Interviewer: The target is an ArsR family transcriptional regulator from a Clostridiales bacterium.

Target sequence: MNKQYGNYAKIFKALSDPKRVRIVDLLSCGEMCGCVLLKCFEVTQPTLAHDMKVLTEAGVVTSRREGKRTLYSLNMKTLEDIRKHIDEIQRNNADKSHR

Starting antibody Fv, numbered sequentially along each chain: VH: QVQLQESGPGLVAPSQSLSITCTVSGFSVSSYAINWVRQPPGKGLEWLGMIYKFDPTVYNSALKSRLSISKDNSKSQVFLKMNSLHTDDTARYYCARFAGYGMDYWGQGTTVTVSS VL: DIVLTQSPASLSASVGETVTITCRASGNVNNKLAWYQQKQGKSPQLLVYYSDRLADGVPSRFSGSGSGTQYSLKINSLQPDDFGSYYCQHPLYYKTFGGGTKLEIK

Backbone model:
């Protein structure tokens, strides 16, 4: 069994929710406090904690503690790996379409 | 071309409020965070705050009570307001685009003098 | 709250010399450190991000290094256009700047 495809599947599953996609998009602006994320999405703490756990376990988001705050950032390496994989799929298909 | 340009009042009296407008082009303020930074004459850079693409803000903790950052996406403008001005607020004020790990484009800055 | 301490506050050097400017953080910043150059009368410009990555268009005679709490900007073979002020920054949640280093021609 190829672990690489299992990892990709976990990442895509983490991004299969509209709210989690929007969280990732917001984090493209840089590191953000969980307290601010709560206000942006008007969700409860347990709902946000679940979403951030899903994103973190998939390696899409990283977190750190600063005092009482949890700060979240994108894991750009994970995102770049997925982008590269999609580019490879597209390149192979584009080569055939130019035949 | 990515550009940012600040426009402010020039001279303001103590105890009054400061309003500065950052007008951007070549990118959308709905896609990038914008920072405000100031520099008193002959001194270093001081970060004031940032507005994210979805409108949350974060401020320099020492200045938070006096600062407000807002924006108008349709006009490509970001606004800085600072209340209760003091002569120590005399500085050049910059807006800058945030690229996730650094401020990659800066405006030319606008000088604000707080004086009687 | 991370505090950045730059040293020296100022230095004089001649064209062709190599100089090193340091930035000490009050806590581990995990290579999340940027350097900016500000020429006299001009806006700051990003030189280095993520401690050692050069921004587009920055000459290779500039280099950043460091880890944890200690970071450096090195400028090899100083050119006339390199004189000015240099600032480090921890550009995460609170985007604290260091106090700056003024590099003057000797």
């Amino acid at each position: 069994m190829n672990k690489q495809y299992g990892n990709y599947a976990k990442i895509f599953k983490a991004l299969s929710d509209p709210k989690r996609v929007r969280i990732v998009d917001l984090l493209s602006c840089g590191e953000m406090c969980g307290c601010v994320l709560l206000k942006c999405f008007e969700v409860t703490q347990p709902t946000l904690a679940h979403d951030m756990k899903v994103l973190t376990e998939a390696g899409v988001v990283t977190s750190r503690r600063e005092g009482k705050r949890t700060l979240y950032s994108l894991n750009m390496k994970t995102l770049e790996d997925i982008r590269k994989h999609i580019d490879e799929i597209q390149r192979n298909n584009a080569d055939k379409s130019h035949r | 071309q990515v550009q940012l340009q600040e426009s402010g009042p020039g001279l303001v009296a103590p105890s009054q409020s400061l309003s500065i407008t950052c007008t951007v082009s070549g990118f959308s303020v709905s896609s990038y965070a914008i920072n405000w930074v100031r520099q008193p004459p002959g001194k270093g850079l001081e970060w004031l705050g940032m507005i994210y693409k979805f409108d949350p803000t974060v401020y320099n903790s020492a200045l938070k009570s006096r600062l407000s950052i807002s924006k108008d996406n349709s006009k490509s403008q970001v606004f800085l307001k600072m209340n209760s001005l003091h002569t120590d607020d005399t500085a050049r004020y910059y807006c800058a685009r945030f690229a996730g790990y650094g401020m990659d484009y800066w405006g030319q800055g606008t000088t604000v003098t707080v004086s009687s | 709250d991370i505090v950045l301490t730059q040293s020296p506050a100022s230095l004089s050097a001649s064209v062709g010399e190599t100089v090193t400017i340091t930035c000490r953080a009050s806590g581990n910043v995990n290579n999340k450190l940027a350097w900016y150059q500000q020429k006299q009368g001009k806006s700051p410009q990003l030189l280095v991000y993520y401690s050692d990555r050069l921004a587009d268009g920055v000459p290779s005679r500039f280099s950043g290094s460091g880890s944890g709490t200690q970071y450096s900007l090195k400028i090899n073979s100083l050119q006339p256009d390199d004189f000015g002020s240099y600032y480090c920054q921890h550009p995460l949640y609170y985007k604290t700047f260091g106090g700056g280093t003024k590099l003057e021609i000797k």

Designer: Every structure and binding outcome here is a computational prediction rather than a measurement.

Interviewer: The first design has aspartate in place of heavy-chain Phe54, tyrosine in place of heavy-chain Phe98 and leucine in place of light-chain Tyr93. The old residues touch, respectively, the target's Leu26, its Cys29, and its Glu31, Met32, Cys33 and Leu71.

Designer: It comes out far behind in the prediction. No reliable binding arrangement emerges, so I cannot single out a substitution.

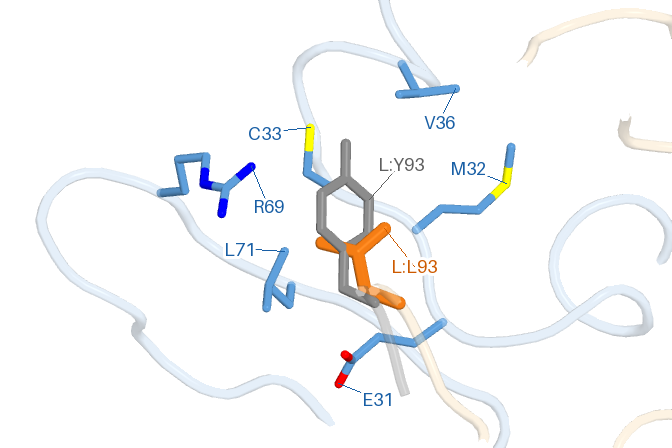
Leucine (orange) in place of light-chain Tyr93 (gray), with target residues including Glu31, Met32 and Leu71 (blue). Only one of the repeated predictions is pictured each time, with dashes for its possible hydrogen bonds; some don't hold up in repeat predictions, and the text doesn't count them.

Interviewer: What about the same tyrosine and leucine, with proline in place of light-chain Tyr94, a CDR-L3 residue resting against the target's Arg69?

Designer: Predicted affinity is lower than for the starting baseline. The placement is again uncertain, leaving no contacts to interpret.

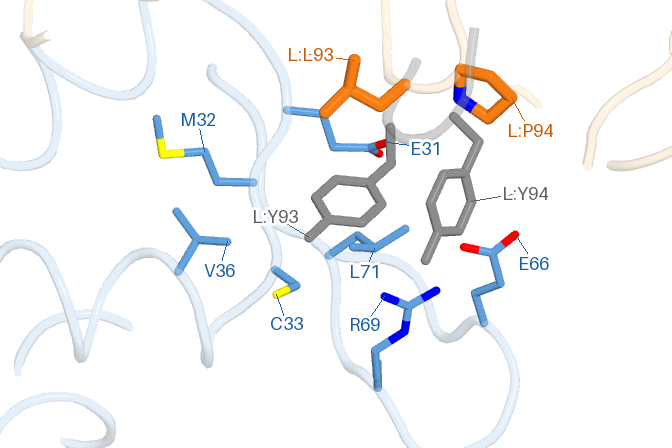
Leucine and proline in place of light-chain Tyr93 and Tyr94, with target Glu31, Arg69 and Leu71.

Interviewer: Now tyrosine in place of heavy-chain Phe98, in CDR-H3, joins aspartate in place of light-chain Asn30, which has no stable target contact.

Designer: That is inferior by the score, with the complex unresolved. Tyrosine adds only a hydroxyl, but that group needs room and usually a hydrogen-bond partner.

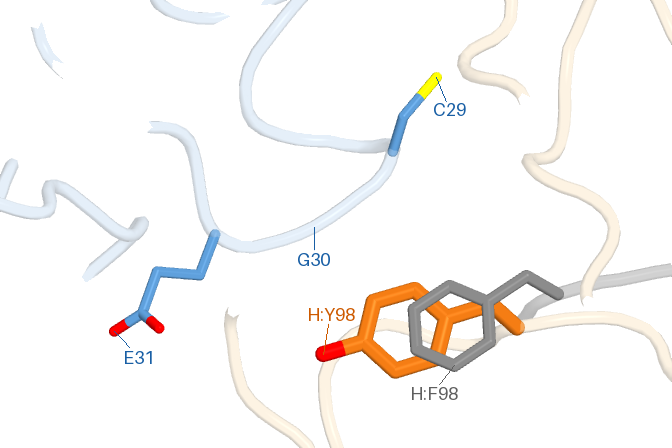
Tyrosine in place of heavy-chain Phe98, with target Cys29, Gly30 and Glu31.

Interviewer: And that tyrosine with phenylalanine in place of heavy-chain Tyr101, a CDR-H3 residue lacking steady contact?

Designer: The pair is predicted to diminish binding and gives no dependable structure. Tyr98 is common to every design so far, making it a suspect in this setting, though it never appears alone.

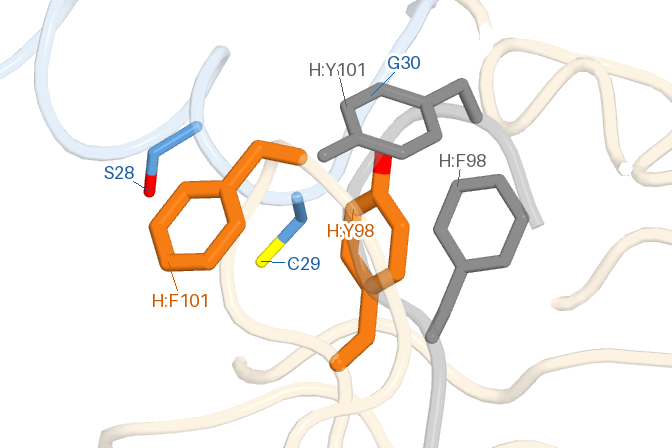
Tyrosine and phenylalanine in place of heavy-chain Phe98 and Tyr101, with target Ser28, Cys29 and Gly30.

Interviewer: Suppose we combine aspartate in place of heavy-chain Phe54, phenylalanine in place of heavy-chain Tyr101 and leucine in place of light-chain Tyr93.

Designer: This comes out ahead in the prediction and becomes the baseline. Asp54, in CDR-H2, still touches the target's Leu26 and adds a salt bridge to Arg22. Phe101 meets the target's Leu74 and Met76. Leu93 gives up Met32 and Cys33 but keeps Leu71 and its backbone hydrogen bond to Glu31. The new charge pair and hydrophobic contact plausibly help, though the credit is shared.

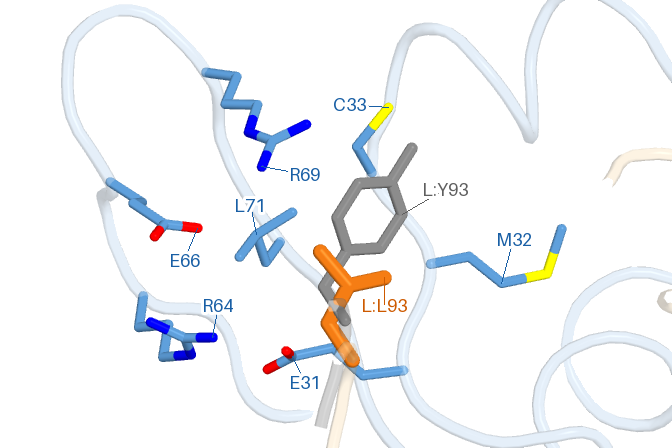
Leucine in place of light-chain Tyr93, with target Glu31, Met32, Cys33 and Leu71.

Interviewer: Next come tryptophan in place of heavy-chain Tyr52 and methionine in place of light-chain Tyr49. Tyr52 touches the target's Cys29 and Met32 and hydrogen-bonds to Glu31's backbone; Tyr49, in the framework, lies against Met76.

Designer: Predicted affinity is lower, and the docking is unclear. Tryptophan may be too bulky to preserve that hydrogen bond, or losing the ring beside Met76 may matter.

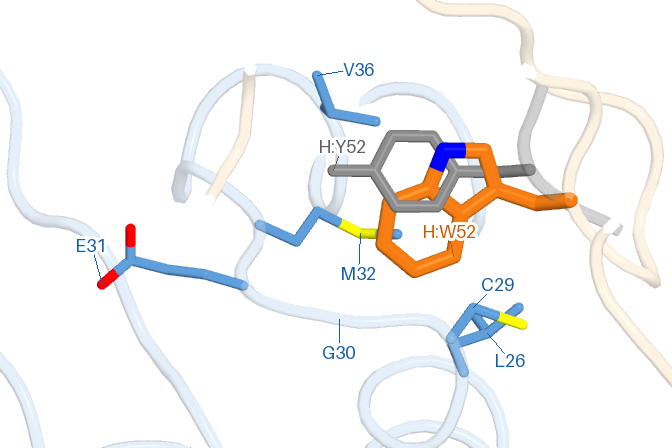
Tryptophan in place of heavy-chain Tyr52, with target Cys29, Glu31 and Met32.

Interviewer: How about asparagine in place of heavy-chain Ser31, leucine in place of heavy-chain Gly100 and aspartate in place of light-chain Asn30? Only Gly100 engages the target, through a backbone hydrogen bond with Ser28.

Designer: These are predicted to boost binding, and all three enter the baseline. Leu100 keeps that bond and reaches the target's Leu74 and Met76, while Asn31 and Asp30 make no lasting contact. Covering more hydrophobic surface may outweigh the hydrogen bonds that light-chain Lys32 loses to the target's Thr62 and Ser73.

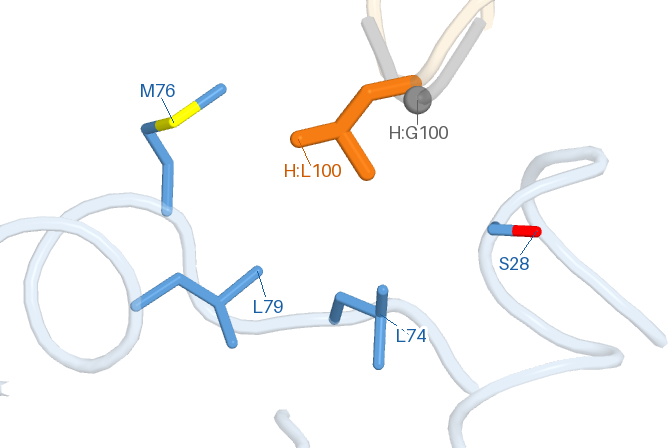
Leucine in place of heavy-chain Gly100, with target Ser28, Leu74 and Met76.

Interviewer: Then take leucine in place of heavy-chain Lys53, glycine in place of heavy-chain Phe101 and phenylalanine in place of light-chain Leu92. Lys53 forms a salt bridge with the target's Asp25 and hydrogen-bonds to its backbone and to Ser28. Phe101 touches Met76, and Leu92 touches Glu31 and Arg64.

Designer: Predicted affinity is much lower, with no trustworthy complex. Leucine cannot make lysine's polar bonds and glycine has no side chain to cover Met76, so several losses may add up.

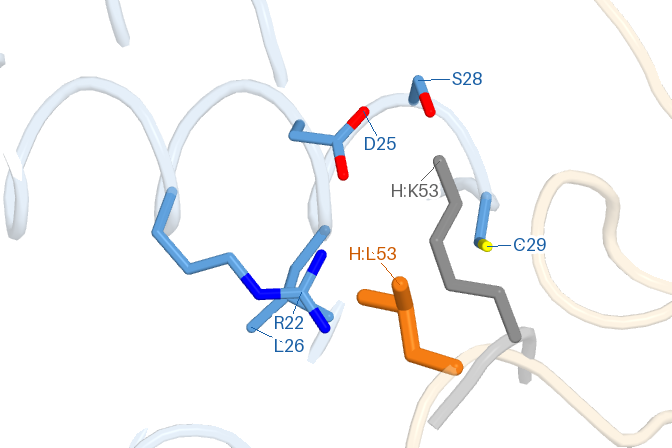
Leucine in place of heavy-chain Lys53, overlaid on the earlier design's pose, with target Asp25, Leu26 and Ser28.

Interviewer: What of alanine in place of light-chain Ser51, which has no steady contact, and proline in place of light-chain Tyr94, now hydrogen-bonded to the target's Arg69?

Designer: The design is superior by the score, so both carry forward. Neither new residue holds onto the target, but light-chain Leu93 gains a backbone hydrogen bond to Arg64 while losing Leu71. Proline may stiffen CDR-L3 in a useful shape, although the contacts do not establish that.

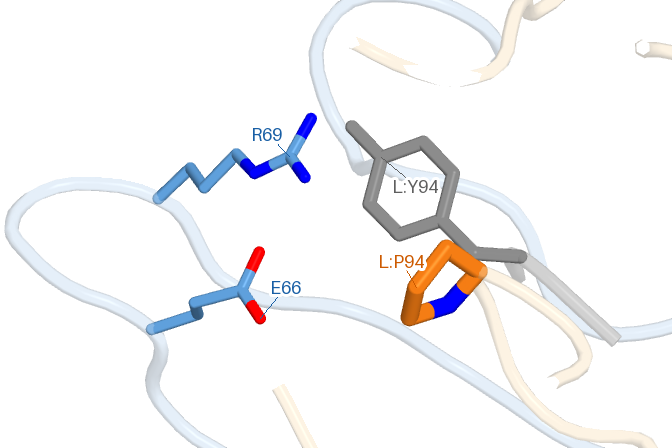
Proline in place of light-chain Tyr94, with target Glu66 and Arg69.

Interviewer: Now three heavy-chain substitutions: arginine in place of Lys53, tyrosine in place of Phe98 and leucine in place of Phe101. The old residues contact the target's helix around Asp25, its Cys29 and Gly30, and its Met76, respectively.

Designer: They fall far behind in the prediction, without a settled placement. Arginine keeps the charge, but its broad tip may fit lysine's hydrogen-bond network poorly. Either companion could also be responsible.

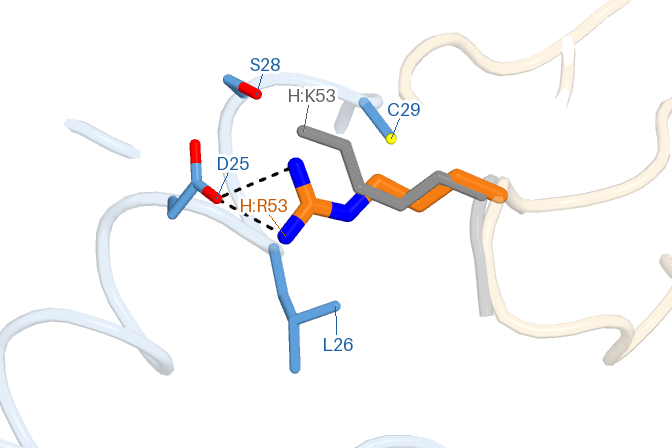
Arginine in place of heavy-chain Lys53, with target Asp25, Ser28 and Cys29.

Interviewer: And tyrosine in place of heavy-chain Phe98, beside the target's Cys29 and Gly30, with leucine in place of light-chain Pro91, which lacks stable contact?

Designer: Predicted affinity is higher, making this the baseline. Tyr98 adds contact with the target's Ser28, and Leu91 just grazes Glu31. Nearby, light-chain Leu92 meets Arg64 and Leu93 regains Leu71, while light-chain Asp1 no longer sits near the like-charged Glu66. Tyr98's effect seems to depend on its surroundings; perhaps replacing Pro91 lets the loops accommodate it.

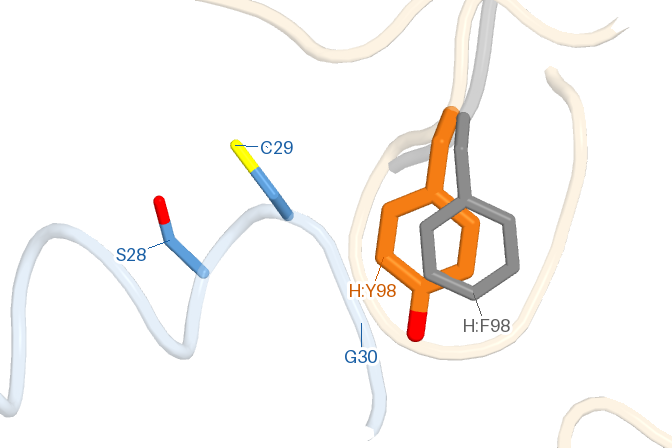
Tyrosine in place of heavy-chain Phe98, with target Ser28, Cys29 and Gly30.

Interviewer: What happens with threonine in place of heavy-chain Ala33, in CDR-H1, and serine in place of heavy-chain Tyr98? Both old residues touch the target's Cys29.

Designer: The result is inferior by the score. Both still reach Cys29, but Ser98 loses Ser28 and Gly30, and heavy-chain Lys53 slips off Cys29. Branched threonine may crowd this spot, or serine may be too small to fill it.

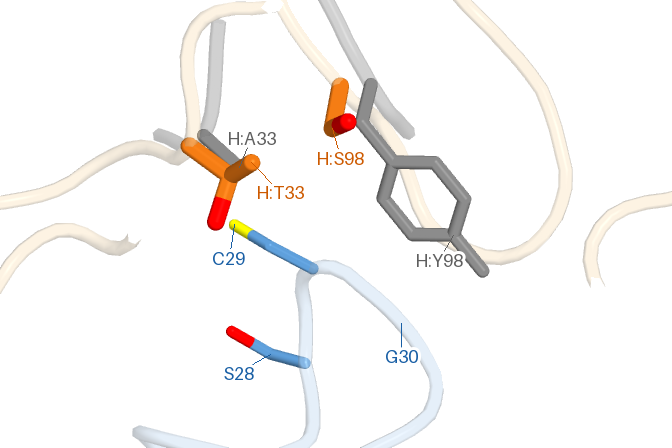
Threonine and serine in place of heavy-chain Ala33 and Tyr98, with target Ser28, Cys29 and Gly30.

Interviewer: Consider arginine in place of light-chain Leu92 and tyrosine in place of light-chain Leu93. Both leucines engage the target's Glu31 and Arg64, and Leu93 also touches Leu71.

Designer: That is predicted to diminish binding sharply. Arg92 forms a salt bridge with Glu31 but brings its positive charge close to Arg64. Tyr93 keeps the backbone bonds yet loses Leu71, and light-chain Asp1 approaches the target's Glu66 again. Repulsion and lost packing probably outweigh the new bridge.

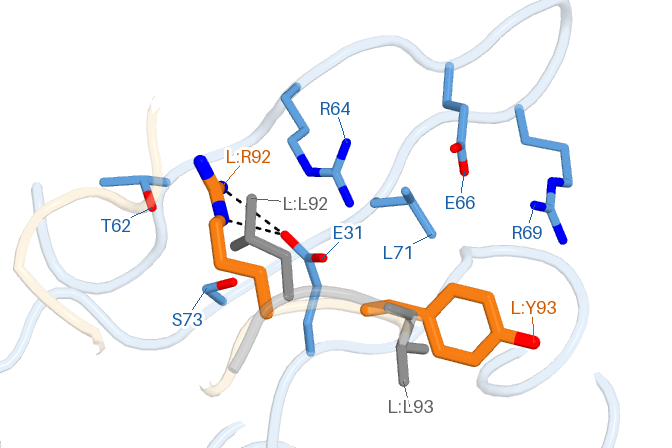
Arginine and tyrosine in place of light-chain Leu92 and Leu93, with target Glu31, Arg64 and Leu71.

Interviewer: Next is threonine in place of heavy-chain Phe101, which touches the target's Met76, with tyrosine in place of light-chain Arg53, CDR-L2's salt-bridge partner for Glu80.

Designer: It comes out behind in the prediction. Thr101 makes no steady contact, and Tyr53 rests against Glu80 without pairing with its charge. Either loss could explain the drop.

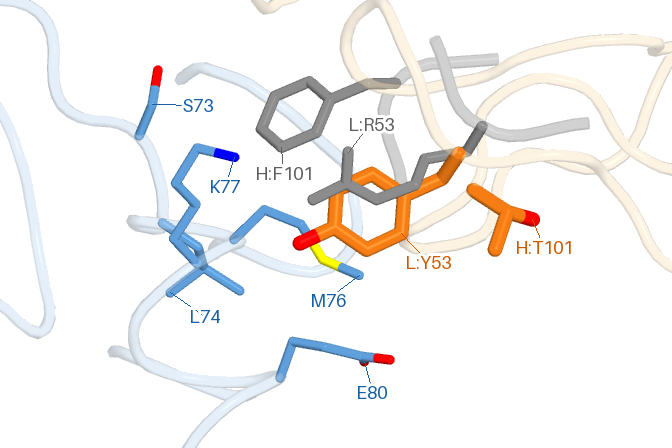
Threonine in place of heavy-chain Phe101 and tyrosine in place of light-chain Arg53, with target Met76 and Glu80.

Interviewer: And serine in place of heavy-chain Asp54, with glutamine in place of heavy-chain Tyr98? Asp54 contacts the target's Arg22 and Leu26, while Tyr98 spans Ser28 to Gly30.

Designer: Predicted affinity is about the same, so the baseline stays. Ser54 only brushes Arg22, Leu26 and Cys40, Gln98 keeps just Cys29, and heavy-chain Leu100 picks up the target's Leu74. The contacts do not fully explain the tie, but neither the Arg22 salt bridge nor a ring at 98 appears essential.

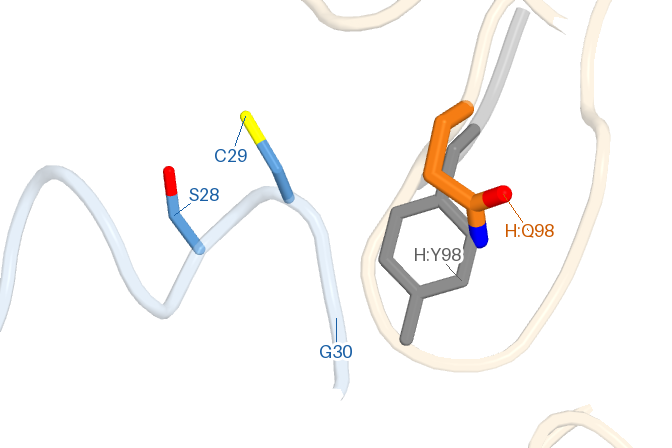
Glutamine in place of heavy-chain Tyr98, with target Ser28, Cys29 and Gly30.

Interviewer: What about threonine in place of light-chain Tyr50, which touches the target's Met76, and methionine in place of light-chain Leu92, beside Glu31 and Arg64?

Designer: The pair is predicted to diminish binding. Met92 preserves both contacts, but Thr50 loses Met76, as does heavy-chain Leu100. Uncovering that methionine is the likelier cause.

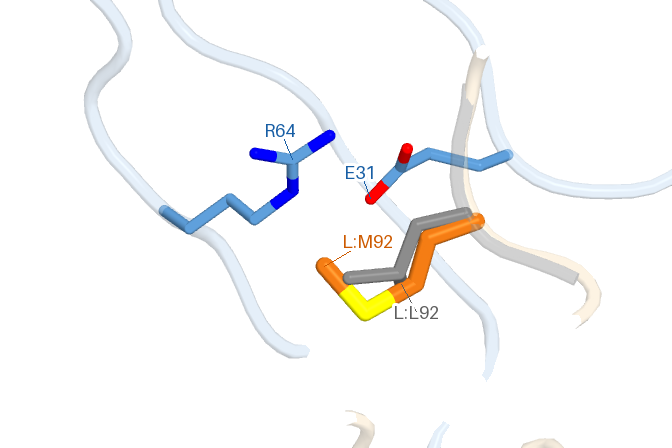
Methionine in place of light-chain Leu92, with target Glu31 and Arg64.

Interviewer: Which design is best overall?

Designer: The baseline that gained heavy-chain Tyr98 and light-chain Leu91. It also carries heavy-chain Asn31, Asp54, Leu100 and Phe101, and light-chain Asp30, Ala51, Leu93 and Pro94. It comes out far ahead of the start in the prediction, with a confidently modelled interface.

Its sequence is: VH: QVQLQESGPGLVAPSQSLSITCTVSGFSVSNYAINWVRQPPGKGLEWLGMIYKDDPTVYNSALKSRLSISKDNSKSQVFLKMNSLHTDDTARYYCARYALFGMDYWGQGTTVTVSS VL: DIVLTQSPASLSASVGETVTITCRASGNVDNKLAWYQQKQGKSPQLLVYYADRLADGVPSRFSGSGSGTQYSLKINSLQPDDFGSYYCQHLLLPKTFGGGTKLEIK

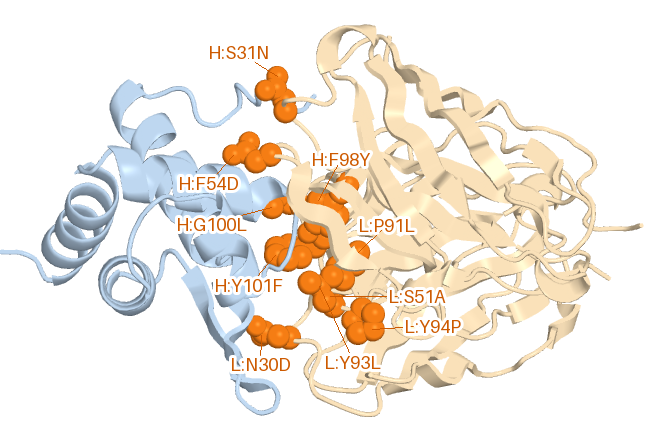
The final complex, with the target pale blue, the binder pale orange and side chains that differ from the start as orange spheres.

Interviewer: So what does this target want from a binder?

Designer: The predictions favor hydrophobic and aromatic side chains around the target's Met76: heavy-chain Leu100 and Phe101, and light-chain Tyr49 and Tyr50. They favor heavy-chain Lys53 against Asp25 and Ser28, and light-chain Arg53 opposite Glu80. Around the target's Cys29, they favor small Ala33 and aromatic Tyr52 on the heavy chain, while heavy-chain positions 54 and 98 allow some variation. Near the target's Glu31 and Arg64, they favor leucines at light-chain 92 and 93, with the latter's backbone hydrogen-bonding to both.

Avoid replacing heavy-chain Lys53, shrinking the side chains around Met76, or placing a positive charge beside Arg64. Since the substitutions all come in groups, each of these preferences remains an inference.